# Design review of a minibinder against a Hyphomicrobiales JAB domain-containing protein

Target, a JAB domain-containing protein from Hyphomicrobiales: MIVYPVGTSGQTLLFHAKVIGWFERHQQLRWWQREAGGQLFARFEGDVIHVVEATGPRRTDRRGRSSYEPDRRAEQREIDERFPLGLHFIGDWHTHPEDHPIPSYLDLRSTAEGVRRSHHVLNAFVMAIVGRVSLPSGLLISLHDGVTQHDLRPAPPAFGNPPDRG

Starting binder: MSDEELNEEEFEPESTEEAKEVFARVAEKIIKDERLREALLYFLENDPEDRFDETMEELDKRYPKLARLFIKVFDFVFFR

Folding the sequences together gives this model.
């Protein structure tokens, strides 16, 4: 589980272990691996935004070693299927073949446009970019509020024990 | 021909069709397993979908230089 305080809002973005494990399974650690990506879904509980699911990649996505283009129709189906279950679309994720990811120009533009489609109390769009270094160091989490993009920093670990992975 | 004899760095095709033909010819000389060879040729004509990583893991383990050639061909065909 990795915790990201959200600026001055008093909210907290909490990535559940299942989601972190999903990012780790798709890290481009082998030289031939293609970029993967998908959507992030959350439950809102007070000031805590629980990121509980990452979708994708899908068979219909276009994936190269340094490019990722999602199937837009599959994305919409995922959103529609999850909304009645209380799972809200809050952003997307994808991998980069670099150790410490830097957003592309297209990443920045698509993040700004996603805010209007994310009807929730956060009023922002989350972008997770997964690099090759162990998480959280290899994870870039940014939030775009419709005006400005904010790179988030993870909260310091409260304990020395790693999460159970087995 | 063996995988150790392959020089994947000399790959210099002028077209996607040539790239596919070069790979097919080399793969026939190196890979004895028809299943593996046919999967790789299928990937050059179609999106690999969810079989890509498993197939590449096998190819890289068994024929590492051919794996490098395949990726150069795949990138040339789909992502120049």
């Amino acid at each position: 589980m990795i915790v990201y305080p959200v600026g001055t809002s008093g909210q907290t973005l909490l990535f559940h272990a299942k989601v972190i494990g999903w990012f780790e399974r798709h890290q481009q650690l082998r030289w031939w691996q293609r970029e993967a990506g998908g959507q992030l879904f959350a439950r809102f509980e007070g000031d805590v935004i629980h990121v509980v699911e990452a979708t994708g990649p899908r068979r219909t996505d276009r994936r190269g070693r340094s490019s990722y283009e999602p199937d837009r129709r599959a994305e919409q189906r995922e959103i529609d299927e999850r909304f009645p279950l209380g799972l809200h679309f809050i952003g997307d994720w994808h991998t980069h073949p670099e150790d410490h990811p830097i957003p592309s120009y297209l990443d920045l533009r698509s993040t700004a446009e996603g805010v209007r489609r994310s009807h929730h109390v956060l009023n922002a769009f989350v972008m997770a970019i997964v690099g090759r270094v162990s998480l959280p160091s290899g994870l870039l989490i940014s939030l775009h509020d419709g005006v400005t993009q904010h790179d988030l920093r993870p909260a310091p670990p409260a304990f020395g024990n790693p999460p159970d992975r087995g | 021909m063996s995988d150790e004899e392959l020089n994947e760095e000399e790959f210099e095709p002028e077209s996607t069709e040539e790239a596919k033909e070069v790979f097919a010819r080399v793969a026939e000389k190196i890979i004895k397993d028809e299943r593996l060879r046919e999967a790789l040729l299928y990937f050059l004509e179609n999106d690999p979908e969810d079989r890509f990583d498993e197939t590449m893991e096998e190819l890289d383990k068994r024929y590492p230089k051919l794996a490098r050639l395949f990726i150069k061909v795949f990138d040339f065909v789909f992502f120049r």

All structures here were modeled, and every effect on binding is a prediction rather than a measurement.

## Glycine in place of Asp60, leucine in place of Phe79

The binder's Asp60, in helix 3, formed a salt bridge with target Arg30 and touched Trp32. Its Phe79, in helix 4, lay against target Arg63 and Gly64. The mutant was predicted to bind worse than the starting design, which remained the reference. It could not be placed reliably on the target, and neither mutation could be blamed individually.

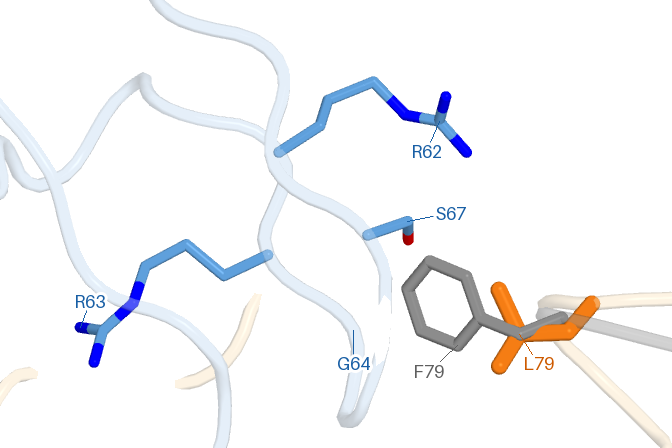
Leucine (orange) in place of Phe79 (gray), overlaid on the reference pose, with target Arg62, Arg63, Gly64 and Ser67 (blue). In every panel, a dashed line is a polar contact in that particular model; the text goes by what most predictions agree on, which may be fewer bonds.

## Glutamate in place of Met56

Binder Met56, in helix 3, rested against target Trp32. Introduced into the reference, glutamate produced a loss in predicted binding. No dependable complex emerged, perhaps because a charge was poorly accommodated against the indole ring.

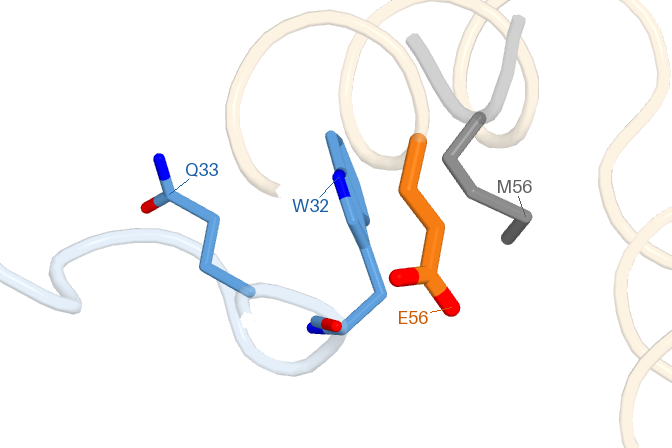
Glutamate in place of Met56, overlaid on the reference pose, with target Trp32 and Gln33.

## Histidine in place of Met56, leucine in place of Ile71

Binder Met56 touched target Trp32, while Ile71, in helix 4, touched target Trp31, Trp32 and Arg65. With both replaced, predicted affinity fell. The binding geometry was uncertain, but either mutation may have disturbed the fit around the tryptophans.

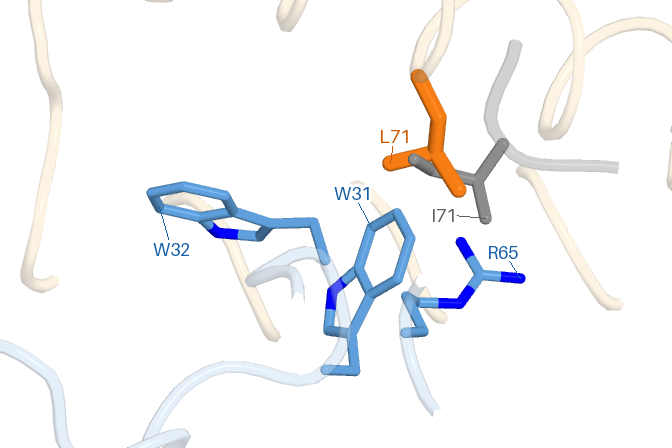
Leucine in place of Ile71, with target Trp31, Trp32 and Arg65.

## Tyrosine in place of Met56, phenylalanine in place of Asp60, aspartate in place of Phe78

Binder Met56 and Asp60 both met target Trp32, and Asp60 paired with target Arg30. Binder Phe78 only grazed target Arg62. The prediction for this mutant was unfavorable. Its contacts were unresolved, though two added rings could have crowded Trp32.

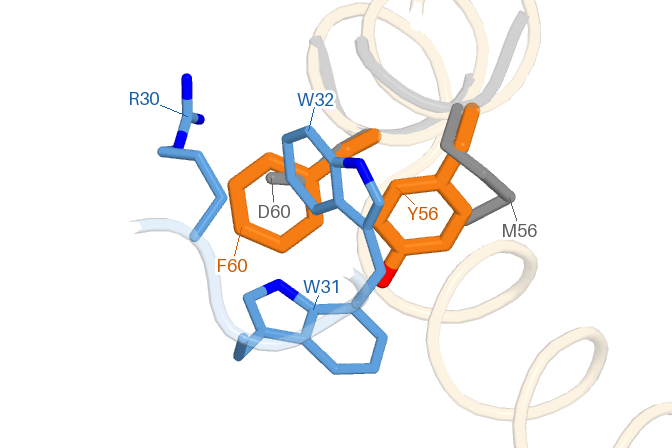
Phenylalanine in place of Asp60 and tyrosine in place of Met56, overlaid on the reference pose, with target Arg30, Trp31 and Trp32.

## Phenylalanine in place of Met56

This mutation exchanged the binder methionine beside target Trp32 for an aromatic residue. In the model it seemed to hurt binding, leaving no reliable placement. Since glutamate had also fared worse, methionine's flexible shape probably mattered along with its hydrophobicity.

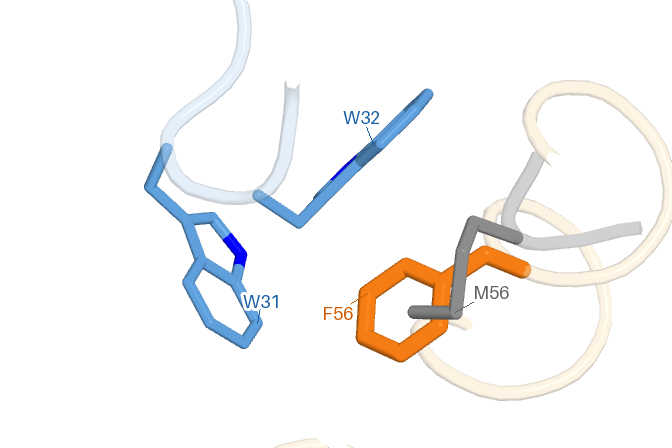
Phenylalanine in place of Met56, with target Trp31 and Trp32.

## Glycine in place of Phe52, glutamate in place of Asp53, alanine in place of Ile71

Binder Phe52 contacted target Trp32 and Arg34, Asp53 brushed target Trp32 and Gln33, and Ile71 met both target tryptophans and Arg65. The mutant lost predicted affinity. Its position was uncertain, plausibly because two hydrophobic side chains had been cut back.

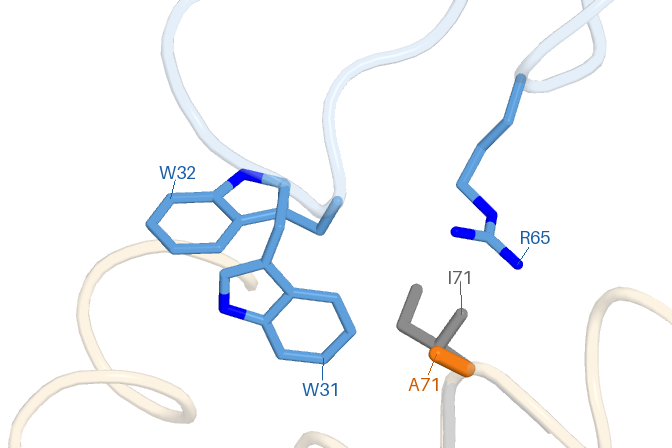
Alanine in place of Ile71, overlaid on the reference pose, with target Trp31, Trp32 and Arg65.

## Glycine in place of Asp47, leucine in place of Arg68, tryptophan in place of Phe79

In the binder, loop residue Asp47 had no consistent partner, Arg68 leaned on target Trp31, and Phe79 covered target Arg63 and Gly64. Modeling suggested a worse binder. Without a trustworthy complex, the cause remained unclear.

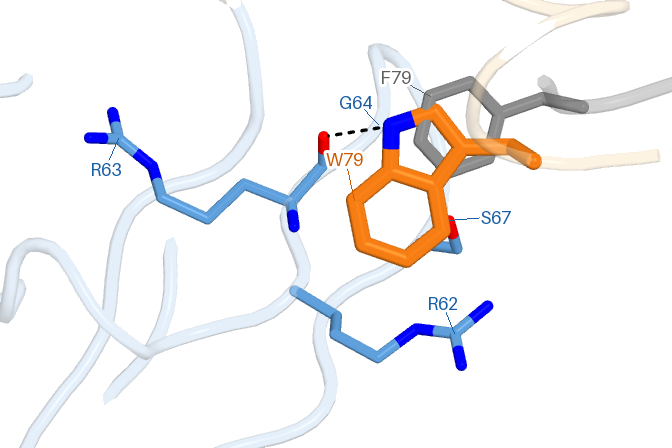
Tryptophan in place of Phe79, with target Arg62, Arg63, Gly64 and Ser67.

## Glutamate in place of Asp75

Binder Asp75, in helix 4, formed a salt bridge with target Arg65. Introduced into the reference, glutamate produced a large gain in predicted binding, and this mutant became the reference. The salt bridge persisted, so no new partner at this position explained the gain. The extra methylene may have let the charges meet with less strain.

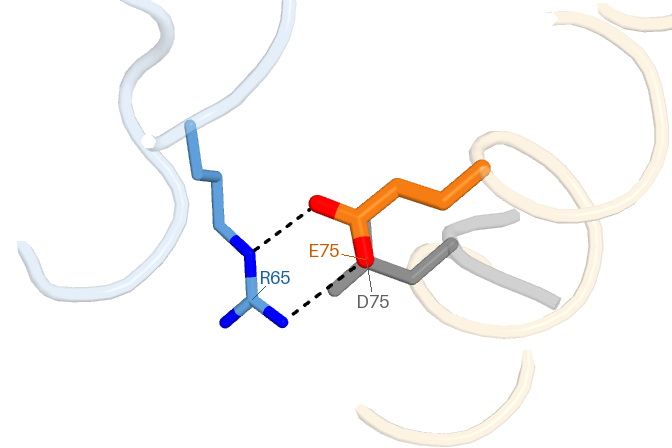
Glutamate in place of Asp75, with target Arg65.

## Glutamate in place of Asp53, phenylalanine in place of Met56, aspartate in place of Glu75

Binder Asp53 and Met56 lay against target Trp32, and Glu75 paired with target Arg65. When all three were changed, predicted affinity fell sharply. No reliable complex was obtained. Undoing the glutamate gain and repeating an unfavorable phenylalanine probably both contributed.

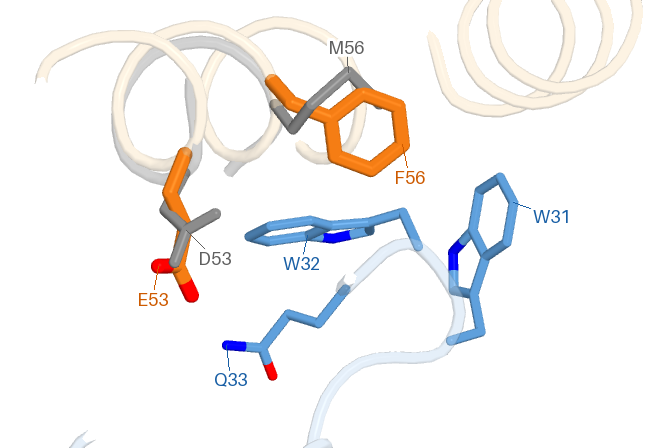
Glutamate in place of Asp53 and phenylalanine in place of Met56, overlaid on the reference pose, with target Trp31, Trp32 and Gln33.

## Asparagine in place of Glu49, valine in place of Asp60

Binder Glu49 touched target Arg59. Binder Asp60 now hydrogen-bonded to target Trp31 and contacted both tryptophans. The predicted effect was neutral, and the reference was kept. Asn49 still touched Arg59, while Val60 retained the tryptophan contacts without the hydrogen bond. That bond may have been dispensable, unless the mutations offset each other.

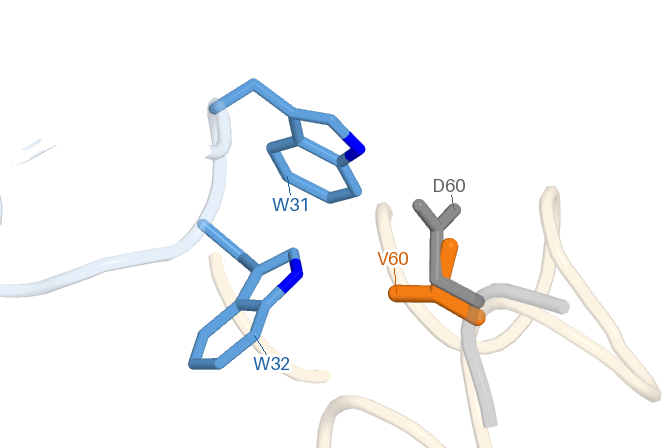
Valine in place of Asp60, with target Trp31 and Trp32.

## Aspartate in place of Pro48, asparagine in place of Glu49

In the binder loop, Pro48 skimmed target Arg34 and Arg59, and Glu49 rested on the latter. The pair seemed to help predicted binding, and both mutations were carried forward.

Asn49 hydrogen-bonded to target Arg34 and Arg63 and to the backbone of Arg58 and Asp61. Binder Asp48, Asn49 and Asp50 all touched target Arg59, and binder Asp47 gained a salt bridge with Arg34. Asn49 had made no such bonds beside Pro48, so replacing the rigid proline may have let the loop settle against the target.

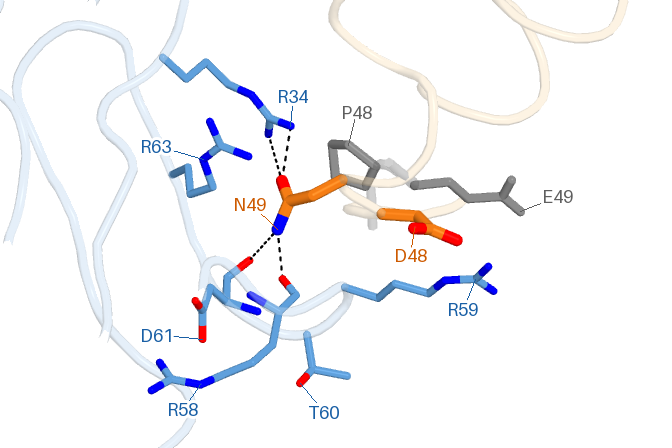
Asparagine in place of Glu49 and aspartate in place of Pro48, with the old binder overlaid on the new pose near target Arg34, Arg58, Arg59, Asp61 and Arg63.

## Tyrosine in place of Asp47, glutamine in place of Asp50, methionine in place of Asp53

Binder Asp47 formed salt bridges with target Arg34 and Arg62, Asp50 touched target Arg59, and Asp53 touched target Trp32. The result was a large predicted loss of affinity, with no dependable binding geometry. Removing three acids near an arginine-rich surface may have contributed, as may poor fit of their replacements.

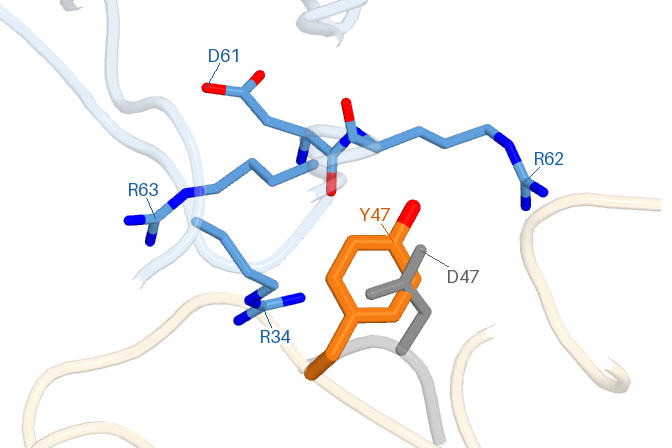
Tyrosine in place of Asp47, overlaid on the reference pose, with target Arg34, Asp61, Arg62 and Arg63.

## Tyrosine in place of Phe43, asparagine in place of Asp47, tryptophan in place of Asp50

Binder Phe43, in helix 2, made no lasting target contact. Asp47 paired with target Arg34 and Arg62, and Asp50 met target Arg59. The mutant was predicted to be a better binder and became the reference.

Asn47 gave up the salt bridges, hydrogen-bonded to the backbone of target Thr60 and touched Arg62. Trp50 lay against target Arg59, possibly forming a cation–π interaction. Tyr43 found no regular partner, and binder Asn49 lost its contacts with target Arg63. No single mutation could be credited, but the loop evidently did not need both acids.

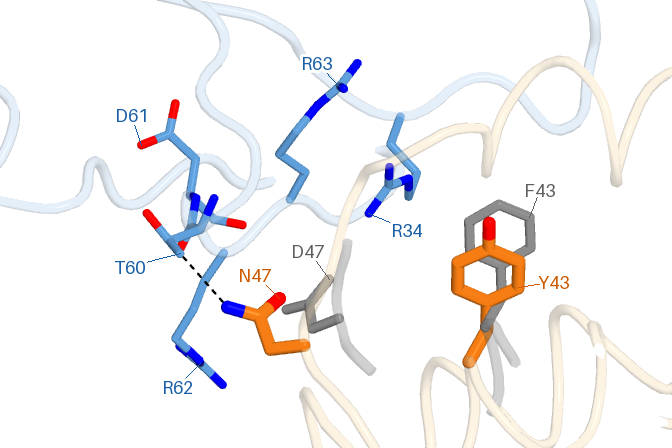
Asparagine in place of Asp47 and tyrosine in place of Phe43, with target Arg34, Thr60, Asp61, Arg62 and Arg63.

## Glutamate in place of Asp53

Binder Asp53, in helix 3, sat against target Trp32. Introduced alone into the reference, glutamate reduced predicted binding. It still touched Trp32, so the contacts did not explain the loss.

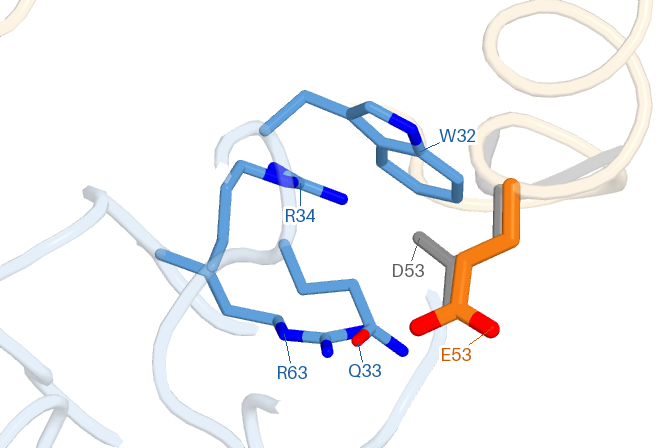
Glutamate in place of Asp53, with target Trp32, Gln33, Arg34 and Arg63.

## Glutamine in place of Asn49

Binder Asn49 hydrogen-bonded to target Arg34 and the backbone of Arg58, Arg59 and Asp61. With glutamine there, predicted affinity fell steeply. Only the Arg34 bond survived, and binder Asn47 and Asp48 lost contacts too. The longer amide probably displaced the loop from the target backbone.

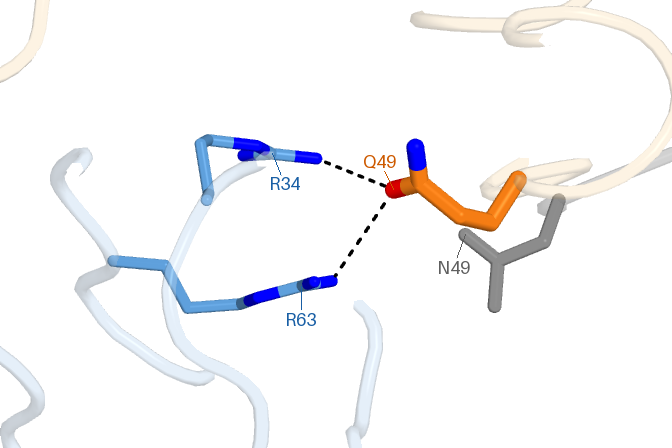
Glutamine in place of Asn49, with the old binder overlaid on the new pose near target Arg34 and Arg63.

## Valine in place of Glu75

Binder Glu75 held the salt bridge to target Arg65. The prediction for valine was strongly unfavorable. The mutant could not be positioned reliably, probably because a short, uncharged side chain could not replace that pairing.

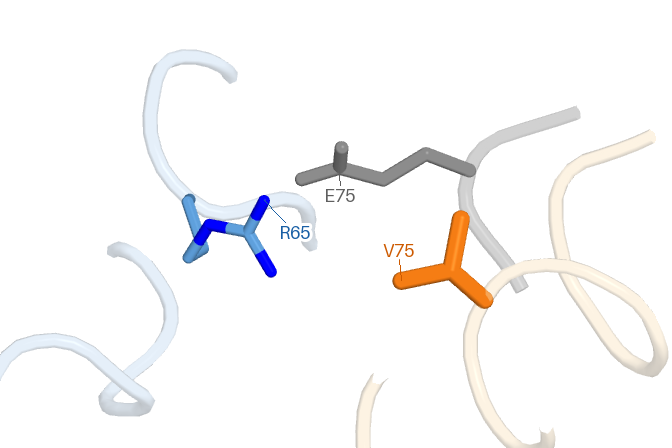
Valine in place of Glu75, with target Arg65.

## The final design and what the predictions favored

The best design was: MSDEELNEEEFEPESTEEAKEVFARVAEKIIKDERLREALLYYLENNDNWRFDETMEELDKRYPKLARLFIKVFEFVFFR

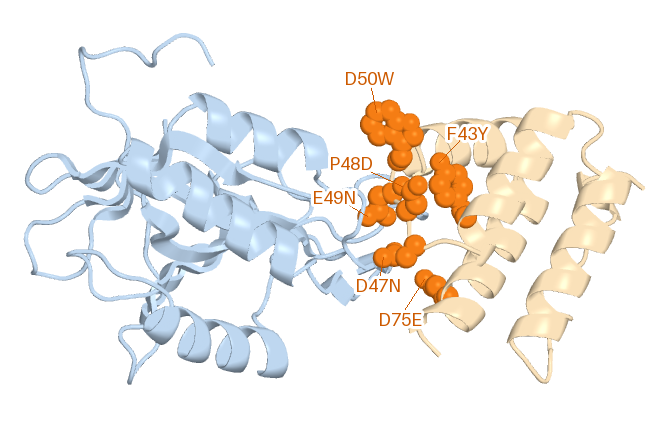
The final complex, with the target pale blue, the binder pale orange and side chains that differ from the start as orange spheres.

This binder carried Tyr43, Asn47, Asp48, Asn49, Trp50 and Glu75. It had a confidently modeled interface and was predicted to bind far better than the start.

The predictions most clearly favored glutamate at binder position 75, facing target Arg65, and asparagine at 49, bonding to target Arg34 and the nearby backbone. At each, a difference of one methylene had a large effect. Asn47, Asp48 and Trp50 suited the target's Arg59 to Arg62 stretch, although each was introduced only in combination.

Around target Trp31 and Trp32, the models favored flexible methionine at binder position 56 and short aspartate at 53. The binder's hydrophobic Phe52, Ile71 and Phe79 also looked worth keeping, on the weaker evidence of combined mutants, while position 60 appeared to tolerate valine. The predictions argued against glutamate or phenylalanine at 56, glutamate at 53, glutamine at 49, and aspartate or valine at 75.